Target, the chaperone NapD from Marinobacterium: MDERLHIASLIVYLRTRHLAGFRRWVTGFGNLEIAMESPEGKLVLVAELPSHGAINALLEQLQERPGVLNAVLVYHEELDASRCEEPLPQPATATDVVRIAGES

Starting nanobody, numbered sequentially along the chain: QVQLQESGGGLVQAGGSLRLSCAVSGSLFRYLIYDWYRQAPGKQRELVASLLPLGSTLYADSVKGRFTITRDNAKNTVYLQMNSLKPEDTAVYYCHAGNILAPLGIGDGEYWGQGTQVTVSS

Predicted complex (target, then binder):
Amino acid sequence: MDERLHIASLIVYLRTRHLAGFRRWVTGFGNLEIAMESPEGKLVLVAELPSHGAINALLEQLQERPGVLNAVLVYHEELDASRCEEPLPQPATATDVVRIAGES
Amino acid sequence: QVQLQESGGGLVQAGGSLRLSCAVSGSLFRYLIYDWYRQAPGKQRELVASLLPLGSTLYADSVKGRFTITRDNAKNTVYLQMNSLKPEDTAVYYCHAGNILAPLGIGDGEYWGQGTQVTVSS
């Protein structure tokens, strides 16, 4: 079984007084990064994780953080060697918004 | 708007090396999954390598140990270093980017370059 990678993006809604602590907590991960912040406390996070279980655990940890109002998974894809072995048939349909998500 | 432009292809002897570049325009450079695909004449396009936004990589078995995908954030450029090239590596190589922020309405879902030819002679 080859190496598996999961890539996810998440939205976190956070009370703004907790931003500094939250940023510090995120720096403790090598596989999690804040990609975007708003002044209102809406953050976009990117995570690279080894499993679905790790994604679920991350969501639970986020929900438990001080000041976090909600954490929502908005993108997920699983990548592994089977992706490299699958023929890519025709290009995706004209509206290809979610075809590259980890449904394979 | 994100645009991808490949360069660095050419003719090389078996055993040689080439480095492909994919110049990425636009503000989303850091938040894309970068892939290199290749397509030989009469064959289906195949994934060669992937580079995830936080640095994780994946390689096809046929190129492991010979090819390395990297990026230079200062130059907004993704590279494919190809060493120990073989005639079966002959193909058009395409840079591709998948956008993990697209569900937020930021950018398109994916982007393709126009391709660069790599020819490996025996």

Every structure here is a prediction, and every binding outcome is inferred from those structures without any measurement.

## Round 1: position 104

With L to K at position 104, the nanobody is predicted to associate with the target far less readily than the reference, which is the best design so far and here the starting sequence. L104, in CDR3, rests on the target's I11, V44 and V74. The lysine variant yields no reliable pose, plausibly because this hydrophobic patch offers a charge no partner. The edit is dropped.

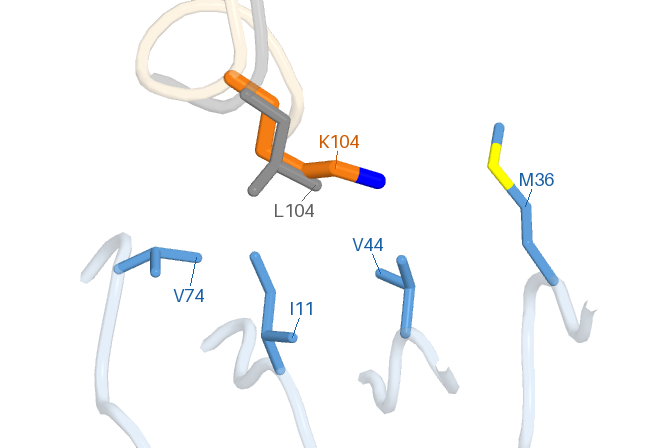
L to K at position 104 beside target I11, M36, V44 and V74, with the old side chain gray, the new one orange and target residues blue. Here and below, any dashes link polar atoms that lie close in one sampled model; the description keeps to bonds found in a majority of the models.

## Round 2: position 54

One would expect the variant with L to G at position 54 to bind much more weakly than the reference. L54, in CDR2, lies against target N31, L32, E33, V46, A47 and E48, and its backbone hydrogen-bonds to E48. Glycine removes the side chain and may loosen the loop, either of which could explain why no convincing complex emerges. L54 stays.

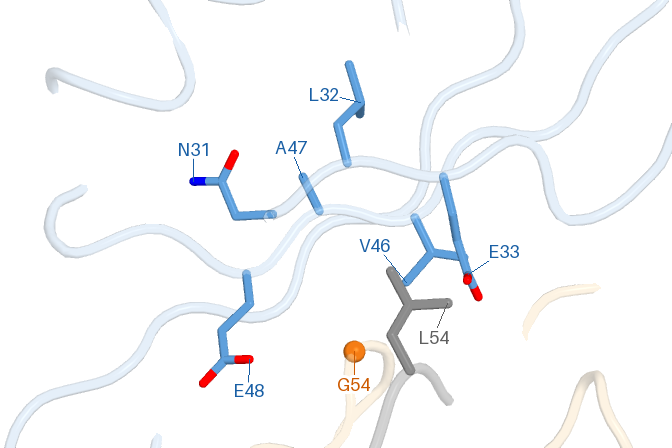
L to G at position 54, with target N31, L32, E33, V46, A47 and E48.

## Round 3: positions 56, 100 and 103

S to R at position 56, I to M at position 100 and P to F at position 103 together give a far worse predicted binder. In the reference, S56 in CDR2 hydrogen-bonds to target E48. In CDR3, I100 meets target I7, V46 and Y75, and P103 covers target V74 and Y75. The variant cannot be placed with confidence. Longer or bulkier side chains may crowd these sites, but no single edit can be blamed, and none is kept.

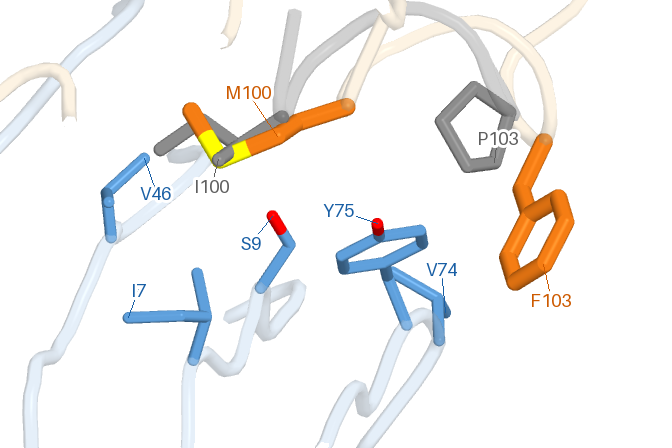
I to M at position 100 and P to F at position 103, with target I7, S9, V46, V74 and Y75.

## Round 4: positions 52, 56 and 110

Carrying L to Q at position 52, S to G at position 56 and E to D at position 110, the binder is predicted to fall far short of the reference. Its pose is uncertain. Glutamine puts a polar group where CDR2's L52 meets target L5, I7, E48 and L79, and glycine removes the S56 hydroxyl near target E48. These seem likelier causes than the CDR3 edit, since E110 only grazes target A92. The set is discarded.

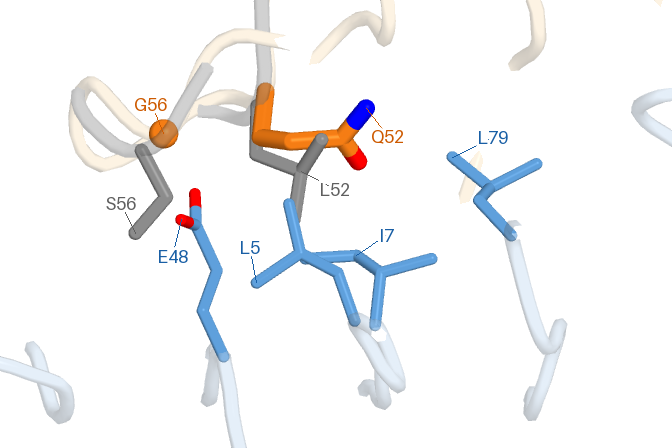
L to Q at position 52 and S to G at position 56, with target L5, I7, E48 and L79.

## Round 5: position 99

Introducing N to L at position 99 lowers predicted binding. Both side chains only brush target Y75, but farther along CDR3, P103 loses target Y75 and L104 loses target I11. The asparagine may help shape the loop, and it is retained.

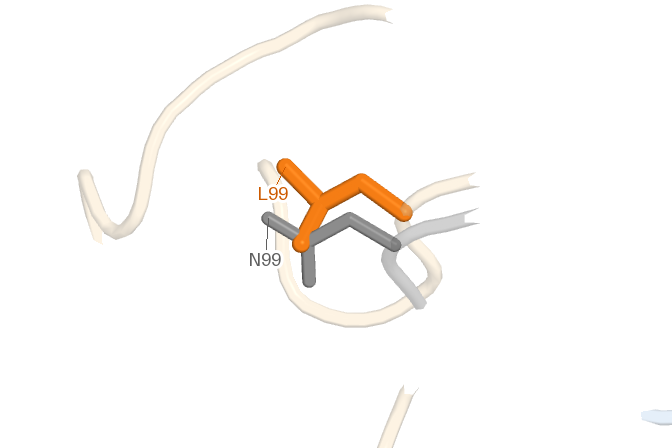
N to L at position 99, with no target residue close enough to draw.

## Round 6: position 50

With S to H at position 50, the binder is modelled to hold the target more tightly. S50, in CDR2, has no consistent contact, whereas the histidine ring reaches target L79. Filling that space apparently outweighs the loss of contact between binder S56 and target L5. This variant becomes the reference.

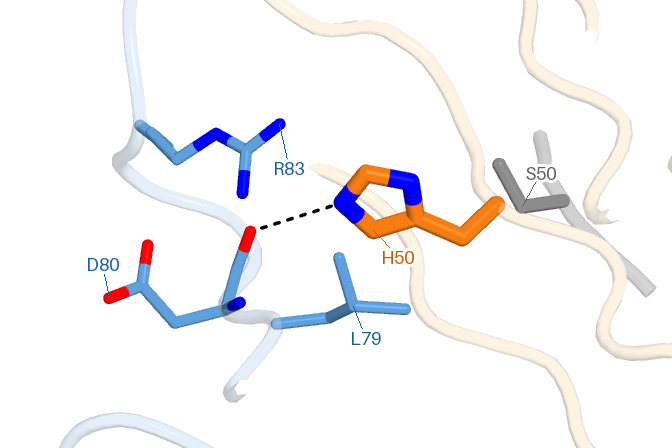
S to H at position 50, with target L79, D80 and R83.

## Round 7: position 53

The variant with P to Q at position 53 is predicted to associate far less readily than the reference. P53 sits on target I7 and restricts the CDR2 backbone. Glutamine is polar and flexible, so it may cost both packing and loop shape, and no dependable pose is found. The proline stays.

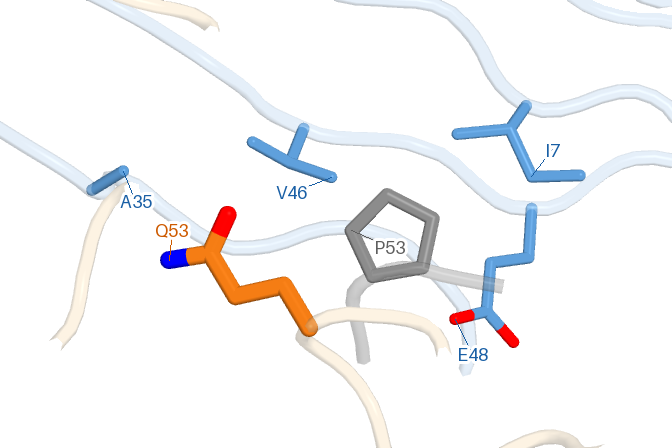
P to Q at position 53, with target I7, A35, V46 and E48.

## Round 8: position 101

One would expect the variant with L to V at position 101 to bind about as tightly as the reference. This CDR3 leucine skims target S9 and V44, while valine settles against target M36. Binder Y31 shifts from target E33 and V46 toward A35 and M36, binder I33 gains target Y75, and binder I100 loses target I7. The exchanges seem to cancel, and the reference is unchanged.

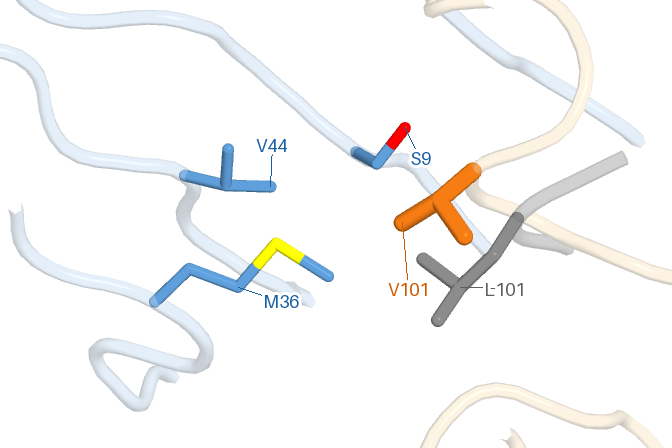
L to V at position 101, with target S9, M36 and V44.

## Round 9: position 31

Y to K at position 31 gives what is predicted to be a worse binder. In the reference, this CDR1 tyrosine hydrogen-bonds to target E33 and lies across E33, A35 and V46. Lysine makes only a hydrogen bond to the A35 backbone, with no salt bridge to E33. Losing the ring's coverage probably matters more than the contact binder L52 gains with target I7. The edit is dropped.

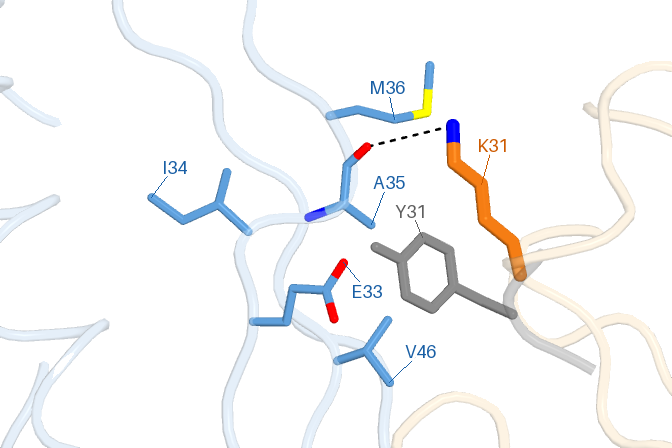
Y to K at position 31, with target E33, I34, A35, M36 and V46.

## Round 10: position 31

Carrying Y to W at position 31, the binder outperforms the reference in predicted binding. Tryptophan gives up the hydrogen bond to target E33 but still covers A35 and V46, and framework W112 picks up target L88. Taken with the lysine result, this suggests that a broad ring on the nonpolar patch counts for more than a polar bond. W31 joins H50 in the new reference.

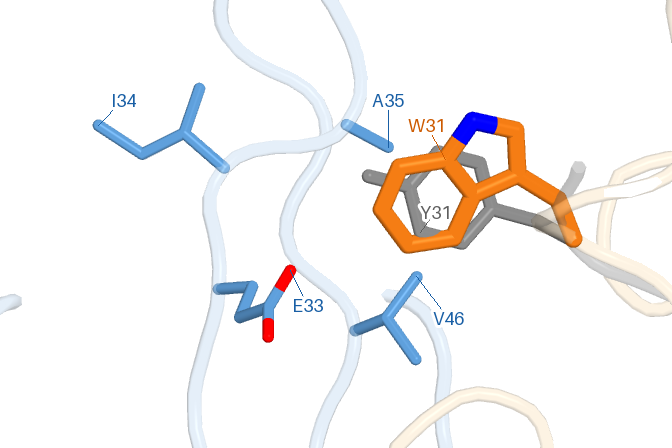
Y to W at position 31, with target E33, I34, A35 and V46.

## Round 11: position 59

Introducing Y to K at position 59 leaves predicted binding essentially intact. At this end of CDR2, either residue makes only glancing contact with target A81. Binder W112 loses target L88 at no evident cost, so that contact may be minor. The reference keeps Y59.

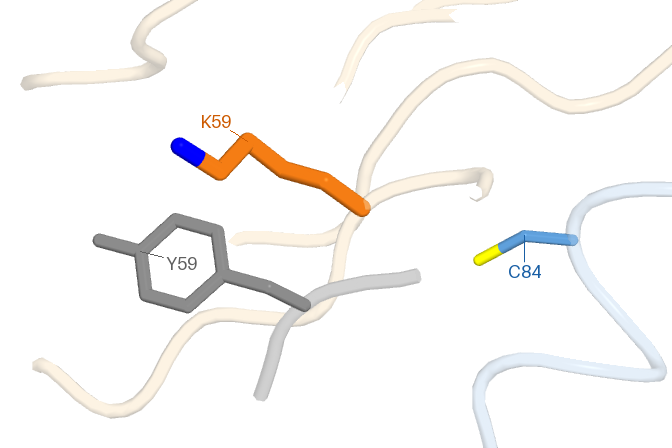
Y to K at position 59, with target C84.

## Round 12: positions 52, 56 and 99

With L to M at position 52, S to T at position 56 and N to R at position 99, the binder is modelled to hold the target far more loosely. Local contacts do not explain this: M52 keeps the leucine's partners and adds target I7, T56 preserves the hydrogen bonds to target E48, and R99 still only brushes target Y75. In CDR3, however, L104 loses target I11 and I106 loses target M36. The echo of round 5 casts suspicion on replacing N99, without isolating it. None of the edits is kept.

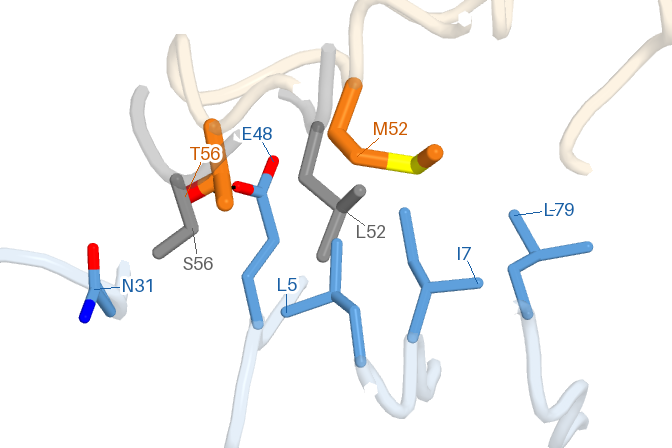
L to M at position 52 and S to T at position 56, with target L5, I7, N31, E48 and L79.

## Round 13: positions 31, 50 and 53

The variant with W to F at position 31, H to S at position 50 and P to I at position 53 is predicted to associate far less readily than the reference. No trustworthy pose results. It shrinks the ring over target A35 and V46, undoes the favorable histidine at target L79, and removes the proline on target I7. Each could contribute, and the reference stands.

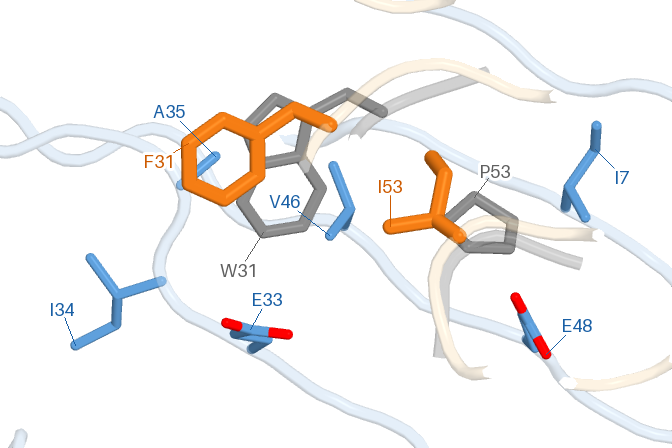
W to F at position 31 and P to I at position 53, with target I7, E33, I34, A35, V46 and E48.

## Round 14: positions 30, 58 and 100

With R to S at position 30, L to V at position 58 and I to V at position 100, one would expect weaker binding than the reference's. The pose shifts. CDR1 loses the salt bridge from R30 to target E33, and in CDR2, V58 keeps target L5 and gains A81 but no longer reaches E3, L79 or D80. V100 retains the isoleucine's contacts, which points toward the other two edits. The set is not carried forward.

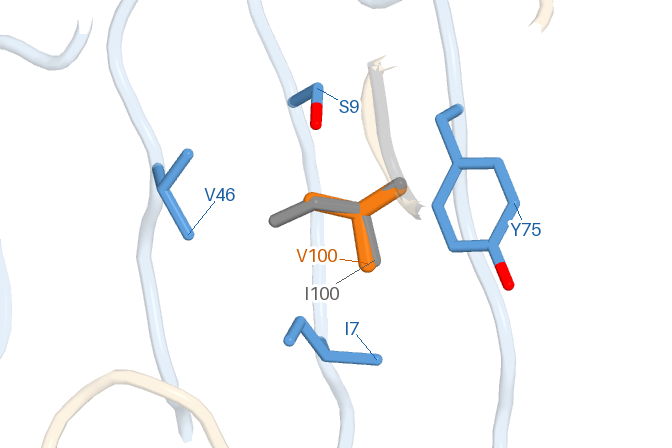
I to V at position 100, with the old binder laid onto the new pose beside target I7, S9, V46 and Y75.

## Round 15: positions 98, 100 and 106

G to K at position 98, I to V at position 100 and I to L at position 106, all in CDR3, give a better predicted binder. G98 has no steady contact, while lysine lies along target E77 and forms a salt bridge with it. V100 keeps target I7, V46 and Y75 and the backbone hydrogen bond to S9, and L106 stays on target M36. Binder L54 loses target V46. The new charge pair is the likeliest source of the gain, though it is not tested alone. All three edits enter the reference.

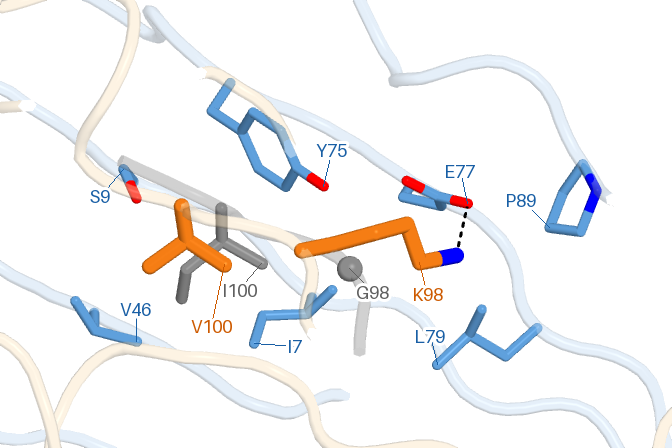
I to V at position 100 and G to K at position 98, with target I7, S9, V46, Y75, E77 and L79.

## Round 16: position 100

Carrying V to F at position 100, the binder is predicted to underperform the reference by a wide margin. The ring still contacts target I7, V46 and Y75 and now presses on S9, but the backbone hydrogen bond to S9 disappears. The pose moves, and binder P103 leaves target V74. A site that accepts isoleucine or valine seems too tight for phenylalanine, so V100 stays.

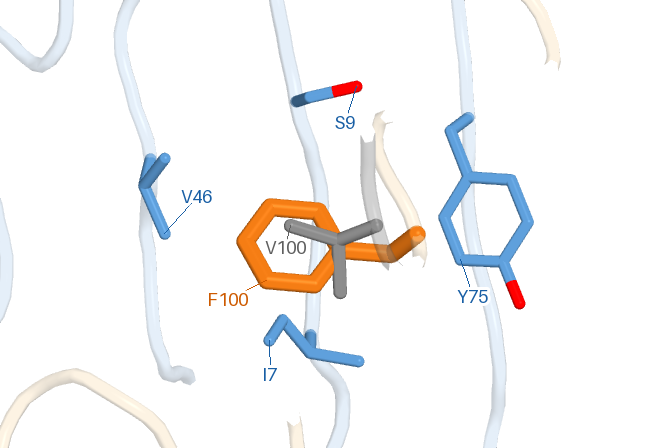
V to F at position 100, with the old binder laid onto the new pose beside target I7, S9, V46 and Y75.

## Round 17: positions 33, 98 and 104

Introducing I to L at position 33, K to E at position 98 and L to Y at position 104 lowers predicted binding. In CDR1, residue 33 trades target I7 for L79. E98 replaces the salt bridge with a like charge near target E77. Y104 keeps target I11 and V44 and adds hydrogen bonds to S9 and the L10 backbone, but binder V100 loses its own bond to S9 and its contact with V46. Repulsion and a displaced V100 are both plausible causes. The set is discarded.

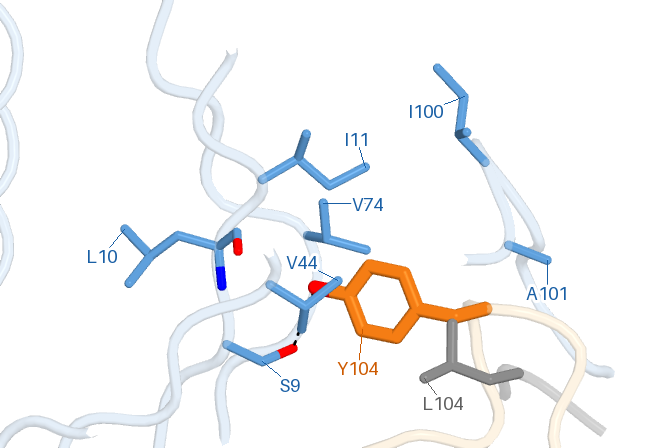
L to Y at position 104, with target S9, L10, I11, V44 and V74.

## Round 18: positions 57, 101 and 103

With T to R at position 57, L to V at position 101 and P to R at position 103, the binder is modelled to hold the target more loosely. The pose shifts, and R57 in CDR2 loses the threonine's faint contact with target L5. V101 meets target M36, as in round 8, where it is neutral. R103 leaves target Y75 and only grazes V74, making the loss of proline the leading suspect. The reference is unchanged.

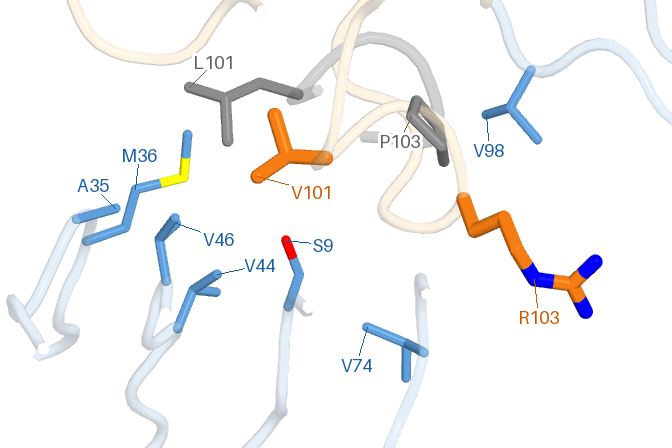
L to V at position 101 and P to R at position 103, with target S9, A35, M36, V44, V46 and V74.

## The final design

The best design is the reference from round 15: QVQLQESGGGLVQAGGSLRLSCAVSGSLFRWLIYDWYRQAPGKQRELVAHLLPLGSTLYADSVKGRFTITRDNAKNTVYLQMNSLKPEDTAVYYCHAKNVLAPLGLGDGEYWGQGTQVTVSS

It carries Y to W at position 31, S to H at position 50, G to K at position 98, I to V at position 100 and I to L at position 106. It is predicted to bind far better than the start, with a confidently modelled interface.

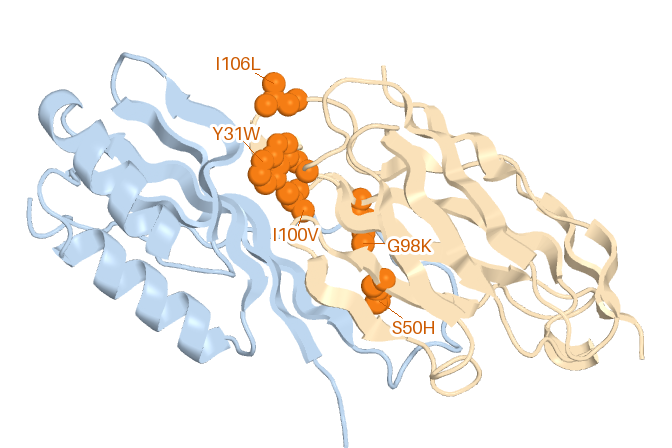
The final complex, with the target pale blue, the binder pale orange and side chains that differ from the start as orange spheres.

## What this target wants

The predictions favor nonpolar side chains fitted to the target's exposed strands. In CDR1, that means a large aromatic, best W31, over target A35 and V46. In CDR2, they favor H50 reaching target L79, P53 on target I7, and L54 across target N31 to E33 and E48. In CDR3, they favor valine or isoleucine at position 100, compact enough to keep the backbone bond to target S9, and L104 on target I11 and V44. Binder L52, L58 and P103 also look worth keeping, although they are changed only alongside other edits.

The favored polar contacts address the target's glutamates: binder R30 pairs with E33, K98 with E77 and framework K64 with E3, while S56 hydrogen-bonds to E48. None of these is tested alone.

The predictions disfavor lysine on the nonpolar patches at binder positions 31 and 104, glycine at 54, phenylalanine at 100, and replacing P53 or N99. An acidic residue facing target E77 is also suspect. Positions 59 and 101 tolerate the edits tried there, with no predicted gain.